# Reading mutations at an antibody Fv interface

The target is the putative thiol-disulfide oxidoreductase DCC from Halobacteria.

Target sequence: MAPTLVYDDDCGFCTRAAEFVARHGSVEIVGFAELSPSLRDRLPPDYRECAHLVTEEAVYSCGESIERALAETALVPAALFGVFRALPGYPSLREWGYRRIAENRGTIGRLLP

Starting Fv, numbered sequentially along each chain: VH: QVQLVQSGAEVKKPGASVKVSCKASGYTFTDSYMHWVRQAPGQGLEWMGYINPNSGETKYNEKFKGKATMTSDTSASTAYMELSSLRSDDTAVYYCARFYKASNGFDYWGQGTTVTVSS VL: DIVMTQSPSTLSASVGDRVTITCKASQSIPGMLAWYQQKPGKAPKLLISDASSLQSGVPSRFSGSGSGTEFTLTISSLQPDDFATYFCQQDLKVPTTFGQGTKLEIK

The predicted pose of the binder on its target:
Amino acid sequence: MAPTLVYDDDCGFCTRAAEFVARHGSVEIVGFAELSPSLRDRLPPDYRECAHLVTEEAVYSCGESIERALAETALVPAALFGVFRALPGYPSLREWGYRRIAENRGTIGRLLP
Amino acid sequence: QVQLVQSGAEVKKPGASVKVSCKASGYTFTDSYMHWVRQAPGQGLEWMGYINPNSGETKYNEKFKGKATMTSDTSASTAYMELSSLRSDDTAVYYCARFYKASNGFDYWGQGTTVTVSS
Amino acid sequence: DIVMTQSPSTLSASVGDRVTITCKASQSIPGMLAWYQQKPGKAPKLLISDASSLQSGVPSRFSGSGSGTEFTLTISSLQPDDFATYFCQQDLKVPTTFGQGTKLEIK
């Protein structure tokens, strides 16, 4: 089963980011408003708080969902993220970075194509 | 035993309304979404929408927005679908169906309610 | 909306035959596809979910496979009880959509 990235479709930046991932990788995308009950049931109860990547094995949330989605693109070697995940402090930095982008997504969205 | 029992067949004139009921038994009514699916004579299946009995949240197929209104009564373990401003092309069999997460699909269906709209 | 297209529309076969019904999606579906059986005057019955997961109480002669845009339902040895119409359904996005149906006729 190809992984599915679930994202906030009321957010212009989030939509552009999800579309970018879909263009460059084998990842399906579904906005919050399009969730079927089946897909919704796989998500945590507070799913609207961040993006999620649904795979056969697990559901990844927030910064990890974006990292693992990027690993499905031809633009980034997946093994590189495996090395980064093993480093102490990297997961915390990733989630910190995700939160900074999420808090500023209106401004960032205006600056991107 | 999970069972969905729908109200009986209805014959209506154009412009009228009809309210179809779907009484659930054999499971906790608020644990599963209730969906409505229609089948016009000689046609395939068409999803109309759902209600979450726990919260009252509904989602409609855009085709039926304004036509169908889905509600539920948790004390009676019963879901309802009201069709307004009936037209002859609303003639169909209307099913309720439970979405069950362990089956990952519509594992139990009501027997269907035939609504016939004729002048 | 995701359009689901089944082929063939009608299929005639004899008891004991191996039968295959195809369902094609207008976009990629990551395995979120169900198959239903419907006999005249009855509600549909869920046979398979997630493209290949056989539901409890469904005979093992039924199987599902496929991914992406193309999915199949196979009956390995057709029985008289299998006369029915079969529908596929995508369950990735609302509105969830069904194929137009395949009527299986027993010769």
């Amino acid at each position: 089963m190809a992984p599915t990235l679930v994202y906030d479709d009321d957010c212009g930046f989030c939509t552009r980011a999800a579309e970018f991932v879909a263009r460059h990788g084998s990842v399906e995308i579904v906005g919050f408003a399009e969730l079927s009950p089946s897909l919704r049931d796989r998500l945590p109860p507070d799913y609207r708080e961040c993006a999620h990547l649904v795979t056969e094995e697990a559901v990844y949330s927030c910064g990890e969902s974006i990292e693992r989605a990027l690993a499905e693109t031809a633009l980034v070697p997946a093994a590189l993220f495996g090395v980064f995940r093993a480093l102490p402090g990297y997961p915390s930095l990733r989630e910190w970075g995700y939160r900074r982008i999420a808090e500023n997504r209106g401004t960032i969205g205006r600056l991107l194509p | 035993q999970v069972q969905l029992v729908q109200s009986g067949a209805e014959v209506k004139k154009p412009g009228a309304s009809v309210k179809v009921s779907c009484k659930a038994s054999g499971y906790t009514f608020t644990d599963s979404y209730m969906h409505w699916v229609r089948q016009a004579p000689g046609q395939g299946l068409e999803w109309m929408g759902y209600i979450n009995p726990n919260s009252g949240e509904t989602k409609y197929n855009e085709k039926f927005k304004g036509k169908a209104t889905m509600t539920s009564d948790t004390s009676a373990s019963t879901a309802y679908m009201e069709l307004s401003s009936l037209r002859s092309d609303d003639t169909a069999v209307y099913y309720c169906a439970r979405f069950y997460k362990a089956s990952n699909g519509f594992d139990y269906w009501g027997q269907g309610t035939t609504v016939t709209v004729s002048s | 909306d995701i359009v689901m297209t089944q082929s063939p529309s009608t299929l005639s076969a004899s008891v004991g035959d191996r039968v295959t019904i195809t369902c094609k999606a207008s976009q990629s579906i990551p395995g979120m596809l169900a198959w239903y059986q419907q006999k005249p005057g009855k509600a549909p019955k869920l046979l398979i979910s997630d493209a290949s997961s056989l539901q409890s109480g469904v005979p093992s002669r039924f199987s599902g496979s496929g991914s992406g845009t193309e999915f199949t339902l196979t009956i390995s040895s057709l029985q008289p009880d299998d006369f029915a119409t079969y529908f596929c359904q995508q369950d990735l996005k609302v509105p969830t959509t069904f194929g137009q149906g395949t009527k299986l006729e027993i010769k």

All structures and binding outcomes here are computed rather than measured.

## CDR-L1 and the two CDR3 loops

Problem: Would I regret ordering light-chain P30W, in CDR-L1?

Solution: Probably; predicted binding gets worse. Proline rests against target M1, A2 and E28, whereas the tryptophan mutant cannot be placed reliably. Its double ring may be too bulky here. The starting design remains the incumbent, the best so far and the base for the next mutant.

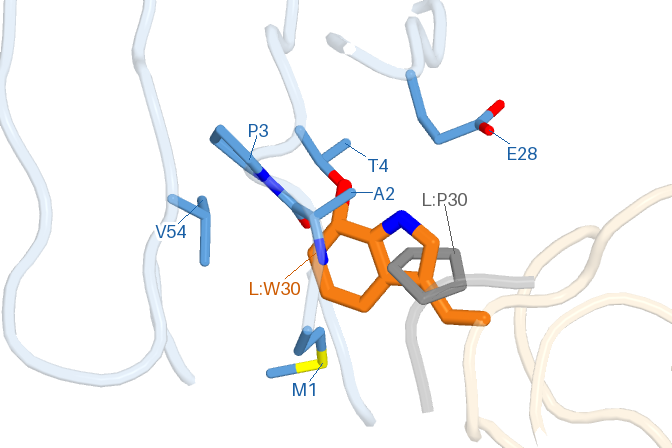
Light-chain P30W near target M1, A2 and E28, with the old side chain gray, the new one orange and target residues blue. Dashes in these pictures mark polar contacts in a single prediction; the text goes by what most predictions agree on, which may be fewer bonds.

Problem: Is heavy-chain F99H, in CDR-H3, beneficial, detrimental or neutral?

Solution: Beneficial, by prediction, and it joins the incumbent. Histidine keeps phenylalanine's contacts with target P37 and S38 and adds a hydrogen bond to S38. Light-chain D91 and L92 gain hydrogen bonds to target S38 and S36 respectively, while heavy-chain N104 loses its bond to S38. A smaller ring may let the neighbouring residues settle better.

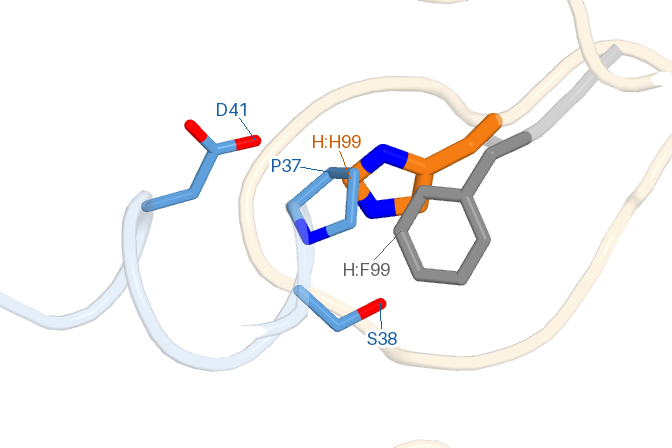
Heavy-chain F99H beside target P37, S38 and D41.

Problem: Is light-chain D91S, in CDR-L3, likely to strengthen binding?

Solution: No, predicted binding is far weaker, so aspartate stays. It hydrogen-bonds to target S38 and, through its backbone, to S36; with serine, no dependable binding mode emerges. The shorter, uncharged side chain probably cannot replace the carboxylate as a partner for S38.

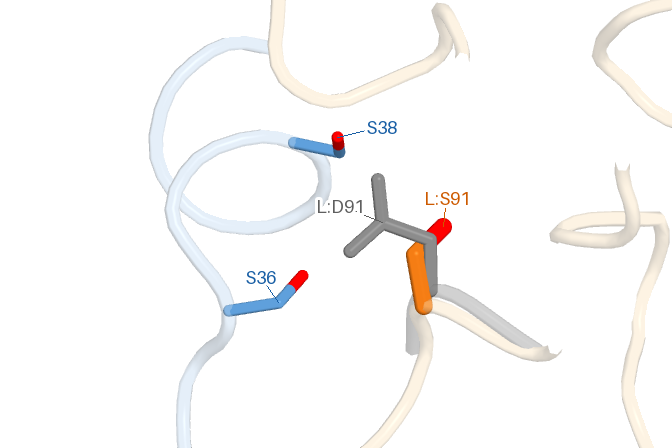
Light-chain D91S, laid onto the incumbent's pose, with target S36 and S38.

Problem: Does heavy-chain H99E gain or lose affinity compared with the incumbent?

Solution: Neither; predicted affinity is conserved, and histidine stays. Glutamate only grazes target P37 and S38, without histidine's hydrogen bond, and light-chain S28 loses its packing against target E28. New contacts may compensate: heavy-chain K101 and A102 engage target D41, and light-chain P30 forms a backbone hydrogen bond with target A2.

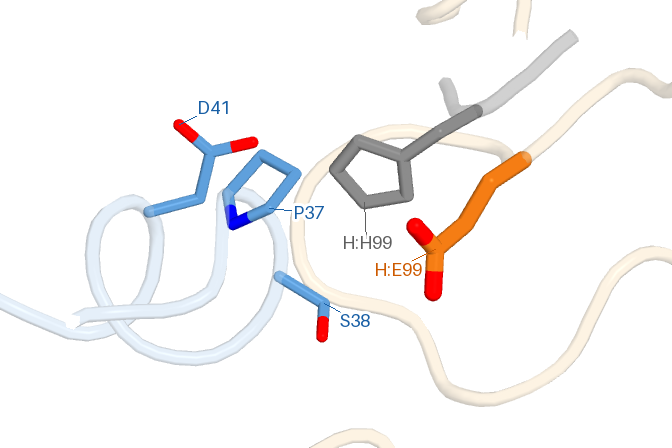
Heavy-chain H99E near target P37, S38 and D41.

Problem: Would I regret ordering light-chain G31K, in CDR-L1?

Solution: No, it improves predicted binding and is carried forward. Glycine has no lasting contact, but lysine reaches target M1 and E56, forming a salt bridge with the latter. A long, positive side chain plausibly suits this acidic loop residue.

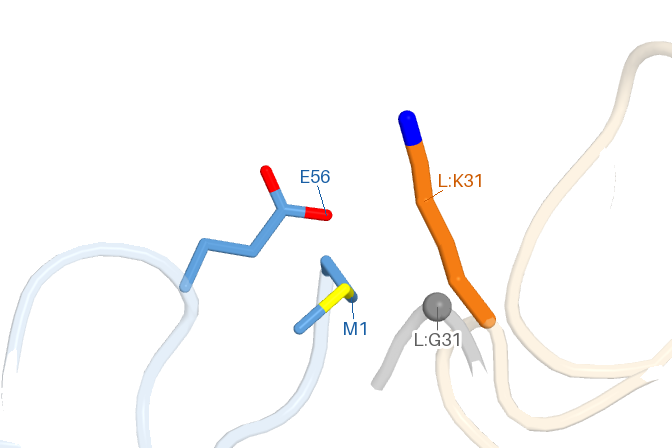
Light-chain G31K with target M1 and E56.

Problem: Which label fits light-chain T96L, in CDR-L3: beneficial, detrimental or neutral?

Solution: Neutral, as computed, so threonine stays. It makes no steady target contact, and leucine merely brushes target S36, probably burying little surface. Heavy-chain Y33 gains packing and a hydrogen bond with target D41, without evident benefit.

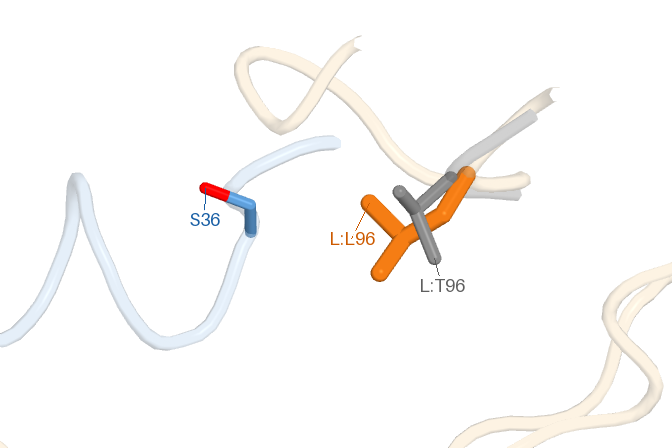
Light-chain T96L beside target S36.

Problem: Is light-chain P30L likely to strengthen binding?

Solution: Yes, the predicted gain is large, and this mutant becomes the incumbent. Proline by now touches only target M1; leucine instead lies against V54 and T55. Light-chain Q27 gains packing with target E28, and light-chain S28 gains hydrogen bonds to target A2 and E28.

There are costs: light-chain K31 loses its salt bridge, while heavy-chain A102 and light-chain M32 stop packing against target D41 and R42 respectively. A flexible hydrophobic side chain, smaller than tryptophan, seems to seat CDR-L1 well enough to outweigh them.

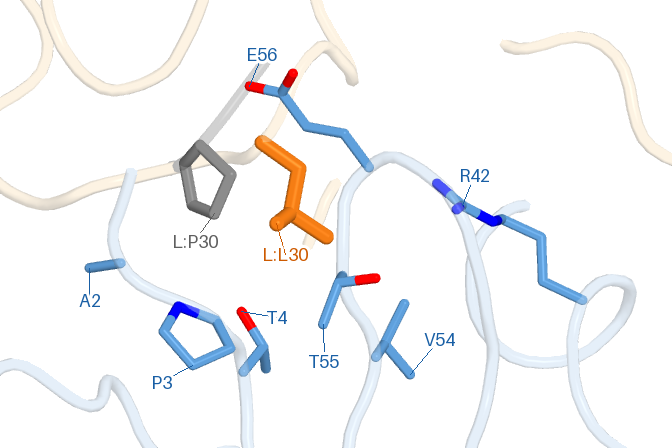
Light-chain P30L among target A2, V54, T55 and E56.

## Around the target's S36 to R42 stretch

Problem: Does heavy-chain A102G, in CDR-H3, gain or lose affinity?

Solution: Neither; computed affinity holds, and alanine stays. Both residues hydrogen-bond to target D41 through the backbone, which suggests the methyl group is dispensable.

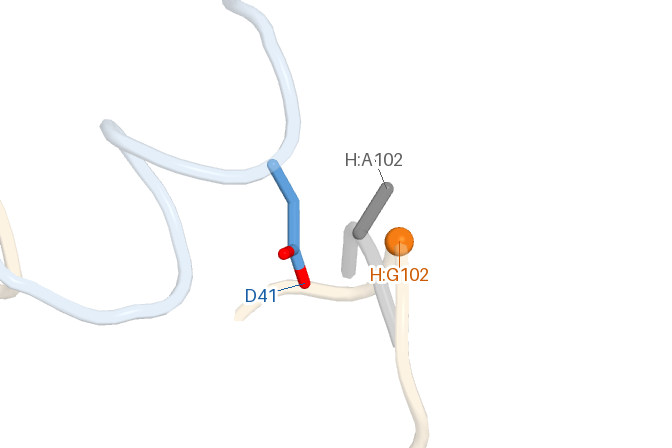
Heavy-chain A102G next to target D41.

Problem: Would I regret light-chain T96L now that the incumbent carries light-chain L30?

Solution: Not really; predicted binding is about the same, and threonine is retained. Leucine again just skims target S36, where threonine has no stable contact. A new backbone hydrogen bond from heavy-chain S103 to target S38 brings no clear advantage.

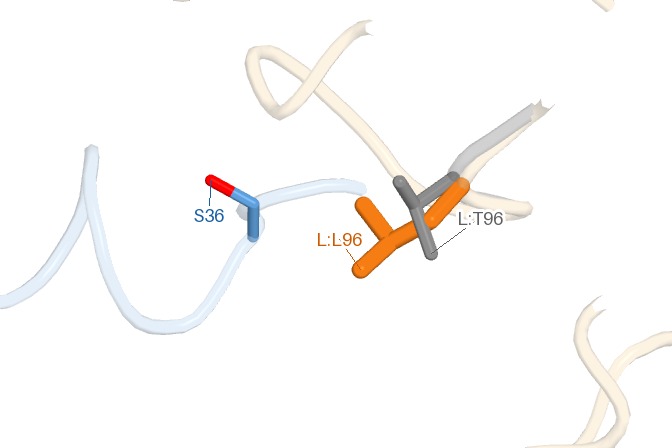
Light-chain T96L with target S36.

Problem: On the present incumbent, is heavy-chain H99E beneficial, detrimental or neutral?

Solution: Neutral again in the prediction, so histidine remains. Glutamate gives up the packing against target P37 and S38 but this time keeps a hydrogen bond to S38. The ring appears unnecessary.

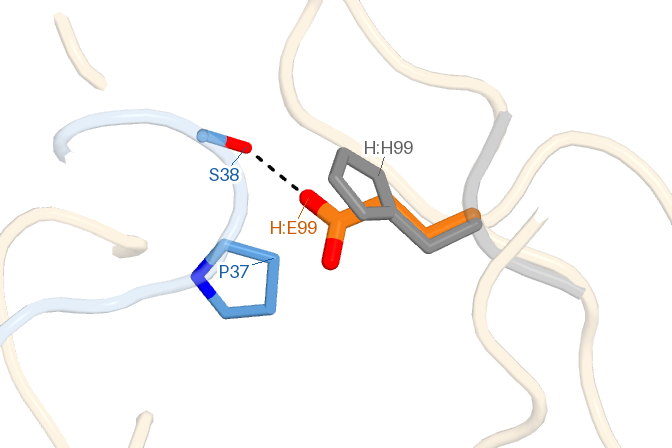
Heavy-chain H99E beside target P37 and S38.

Problem: Is heavy-chain H99L likely to strengthen binding?

Solution: No, it is predicted to be neutral and is not adopted. Leucine keeps contact with target P37 but loses histidine's packing and hydrogen bond with S38. The backbone of heavy-chain S103 bonds to that serine instead, perhaps compensating.

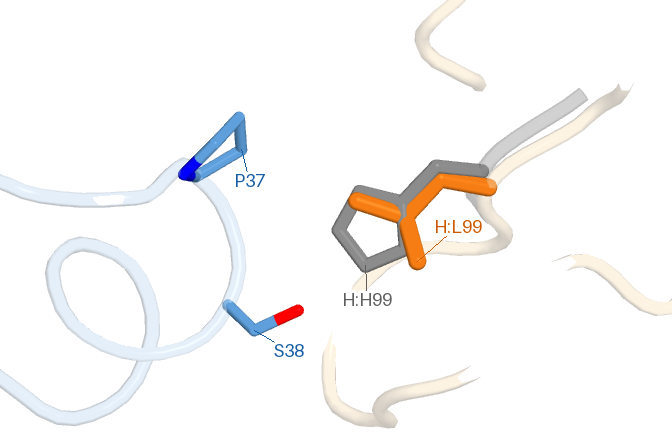
Heavy-chain H99L near target P37 and S38.

Problem: Does light-chain M32W, in CDR-L1, gain or lose affinity against the incumbent?

Solution: It loses a great deal of predicted affinity, so methionine stays. Tryptophan keeps the contacts with target S38 and L39 and adds R42, but its neighbours shift. Light-chain L30 trades target V54 for A2, light-chain Q27 leaves target E28, and light-chain S28 loses its bond to target A2. The large ring probably displaces CDR-L1, at a cost that a new hydrogen bond from light-chain K93 to the backbone of target I29 cannot repay.

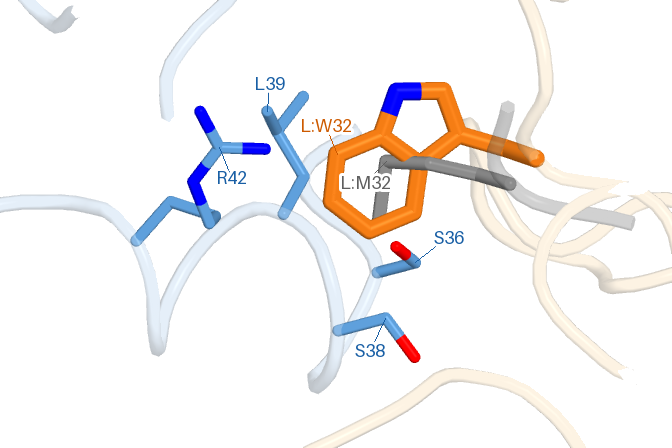
Light-chain M32W among target S36, S38, L39 and R42.

Problem: Would I regret ordering heavy-chain H99T?

Solution: Not really; modelled binding is unchanged, as is the incumbent. Threonine scarcely reaches target P37 and S38 and lacks histidine's hydrogen bond, while light-chain S67 picks up target M1. Since glutamate, leucine and threonine all match histidine, the earlier gain may owe more to removing phenylalanine than to any particular bond.

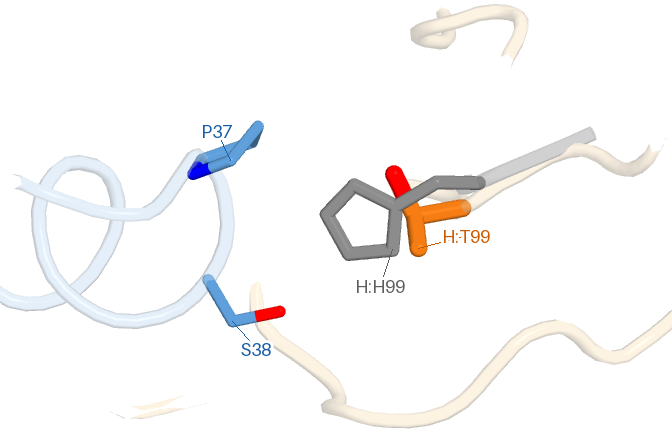
Heavy-chain H99T with target P37 and S38.

Problem: How would you label light-chain L92G, in CDR-L3: beneficial, detrimental or neutral?

Solution: Detrimental, by prediction, so leucine is kept. It nestles against target V30 and L39 while its backbone hydrogen-bonds to S36; glycine hardly meets any of them. Lost hydrophobic contact and a looser backbone probably outweigh light-chain K93's new salt bridge with target E34 and light-chain V94's new contact with target S36.

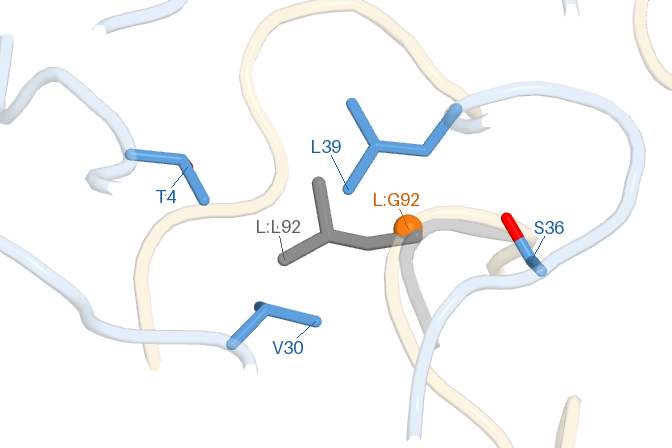
Light-chain L92G near target V30, S36 and L39.

## CDR-L1 and CDR-H1

Problem: Is light-chain M32L likely to strengthen binding?

Solution: No, the expected effect is neutral, and methionine remains. Leucine lets go of target S38 but still contacts L39. A hydrophobic side chain of similar size apparently suffices.

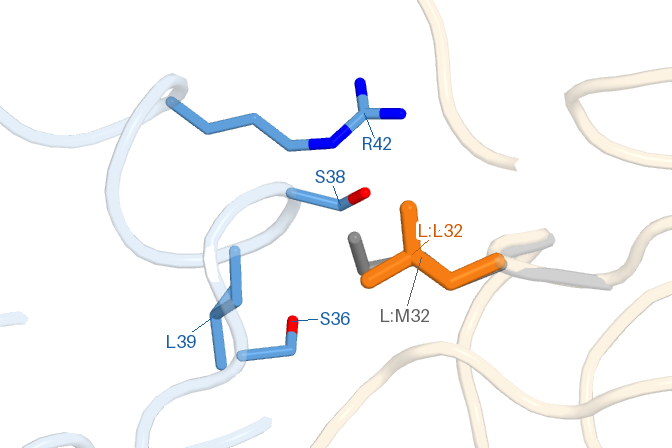
Light-chain M32L beside target S38, L39 and R42.

Problem: Does heavy-chain Y33S, in CDR-H1, gain or lose affinity?

Solution: Neither; predicted affinity is conserved, and tyrosine stays. Its ring lies against target P37 and it hydrogen-bonds to R40, whereas serine only brushes P37. Light-chain M32 gains contact with target R42, but the contacts do not clearly explain why the loss is tolerated.

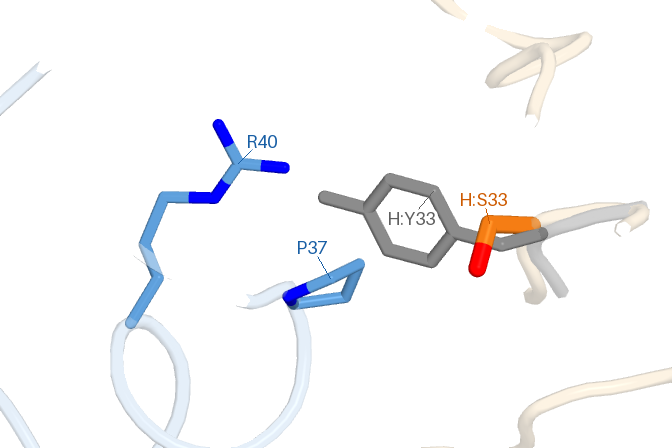
Heavy-chain Y33S with target P37 and R40.

Problem: Would I regret ordering heavy-chain H35F, also in CDR-H1?

Solution: Not really; computed binding hardly moves, and histidine is retained. Either ring sits against target P37, suggesting that polarity matters little here. Light-chain K93 gains a salt bridge with target E34, to no clear effect.

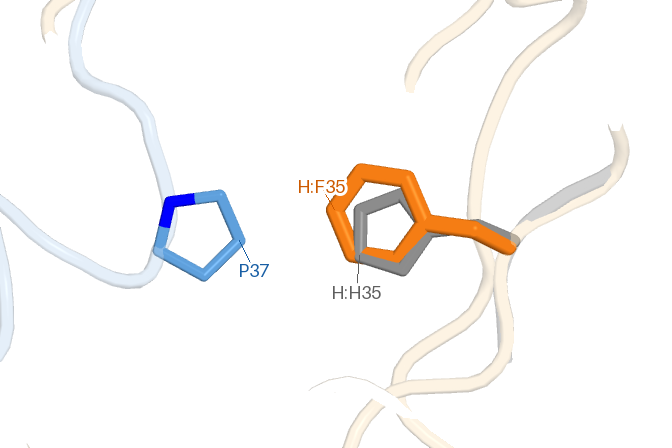
Heavy-chain H35F next to target P37.

Problem: Is light-chain M32G beneficial, detrimental or neutral?

Solution: Detrimental in the prediction, so the incumbent stands. Glycine forfeits methionine's contacts with target S38 and L39, and light-chain L92 loses target V30, although heavy-chain S103 gains a backbone hydrogen bond to target S38. With leucine tolerated and tryptophan heavily penalized, this position seems to need medium bulk.

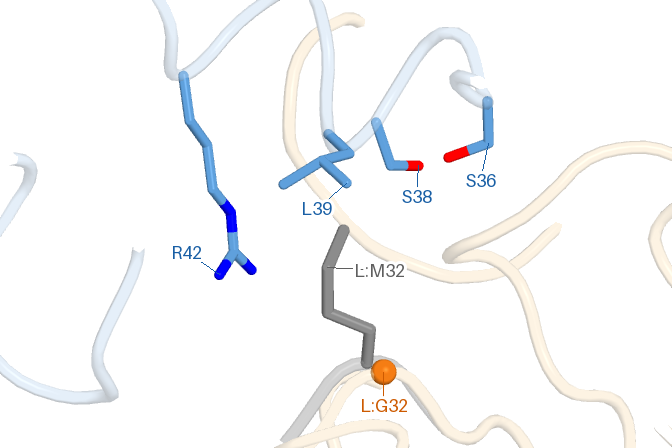
Light-chain M32G near target S38, L39 and R42.

## The whole interface

The best design carries heavy-chain F99H with light-chain G31K and P30L, and is predicted to bind far better than the start.

Its sequence: VH: QVQLVQSGAEVKKPGASVKVSCKASGYTFTDSYMHWVRQAPGQGLEWMGYINPNSGETKYNEKFKGKATMTSDTSASTAYMELSSLRSDDTAVYYCARHYKASNGFDYWGQGTTVTVSS VL: DIVMTQSPSTLSASVGDRVTITCKASQSILKMLAWYQQKPGKAPKLLISDASSLQSGVPSRFSGSGSGTEFTLTISSLQPDDFATYFCQQDLKVPTTFGQGTKLEIK

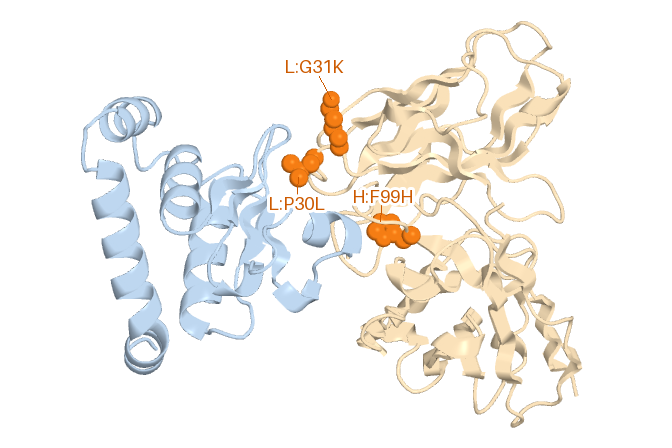
The final complex, with the target pale blue, the binder pale orange and side chains that differ from the start as orange spheres.

The predictions favor a closely fitted light chain. In CDR-L1, that means leucine at position 30 against target V54 and T55, lysine at 31 beside target E56, and methionine or leucine at 32 against target L39. In CDR-L3, they favor aspartate at 91 to hydrogen-bond with target S38, and leucine at 92 to cover target V30 and L39, with both backbones bonding to target S36.

The heavy chain, which meets target P37, S38, R40 and D41, appears more forgiving. Its position 99 accepts histidine, glutamate, leucine or threonine, and its positions 33, 35 and 102 each tolerate the one substitution tried. Heavy-chain Y50 and E57 engage target R40, but their importance is untested.

For the best predicted binding, avoid phenylalanine at heavy-chain 99, tryptophan at light-chain 30 or 32, glycine at light-chain 32 or 92, and serine at light-chain 91.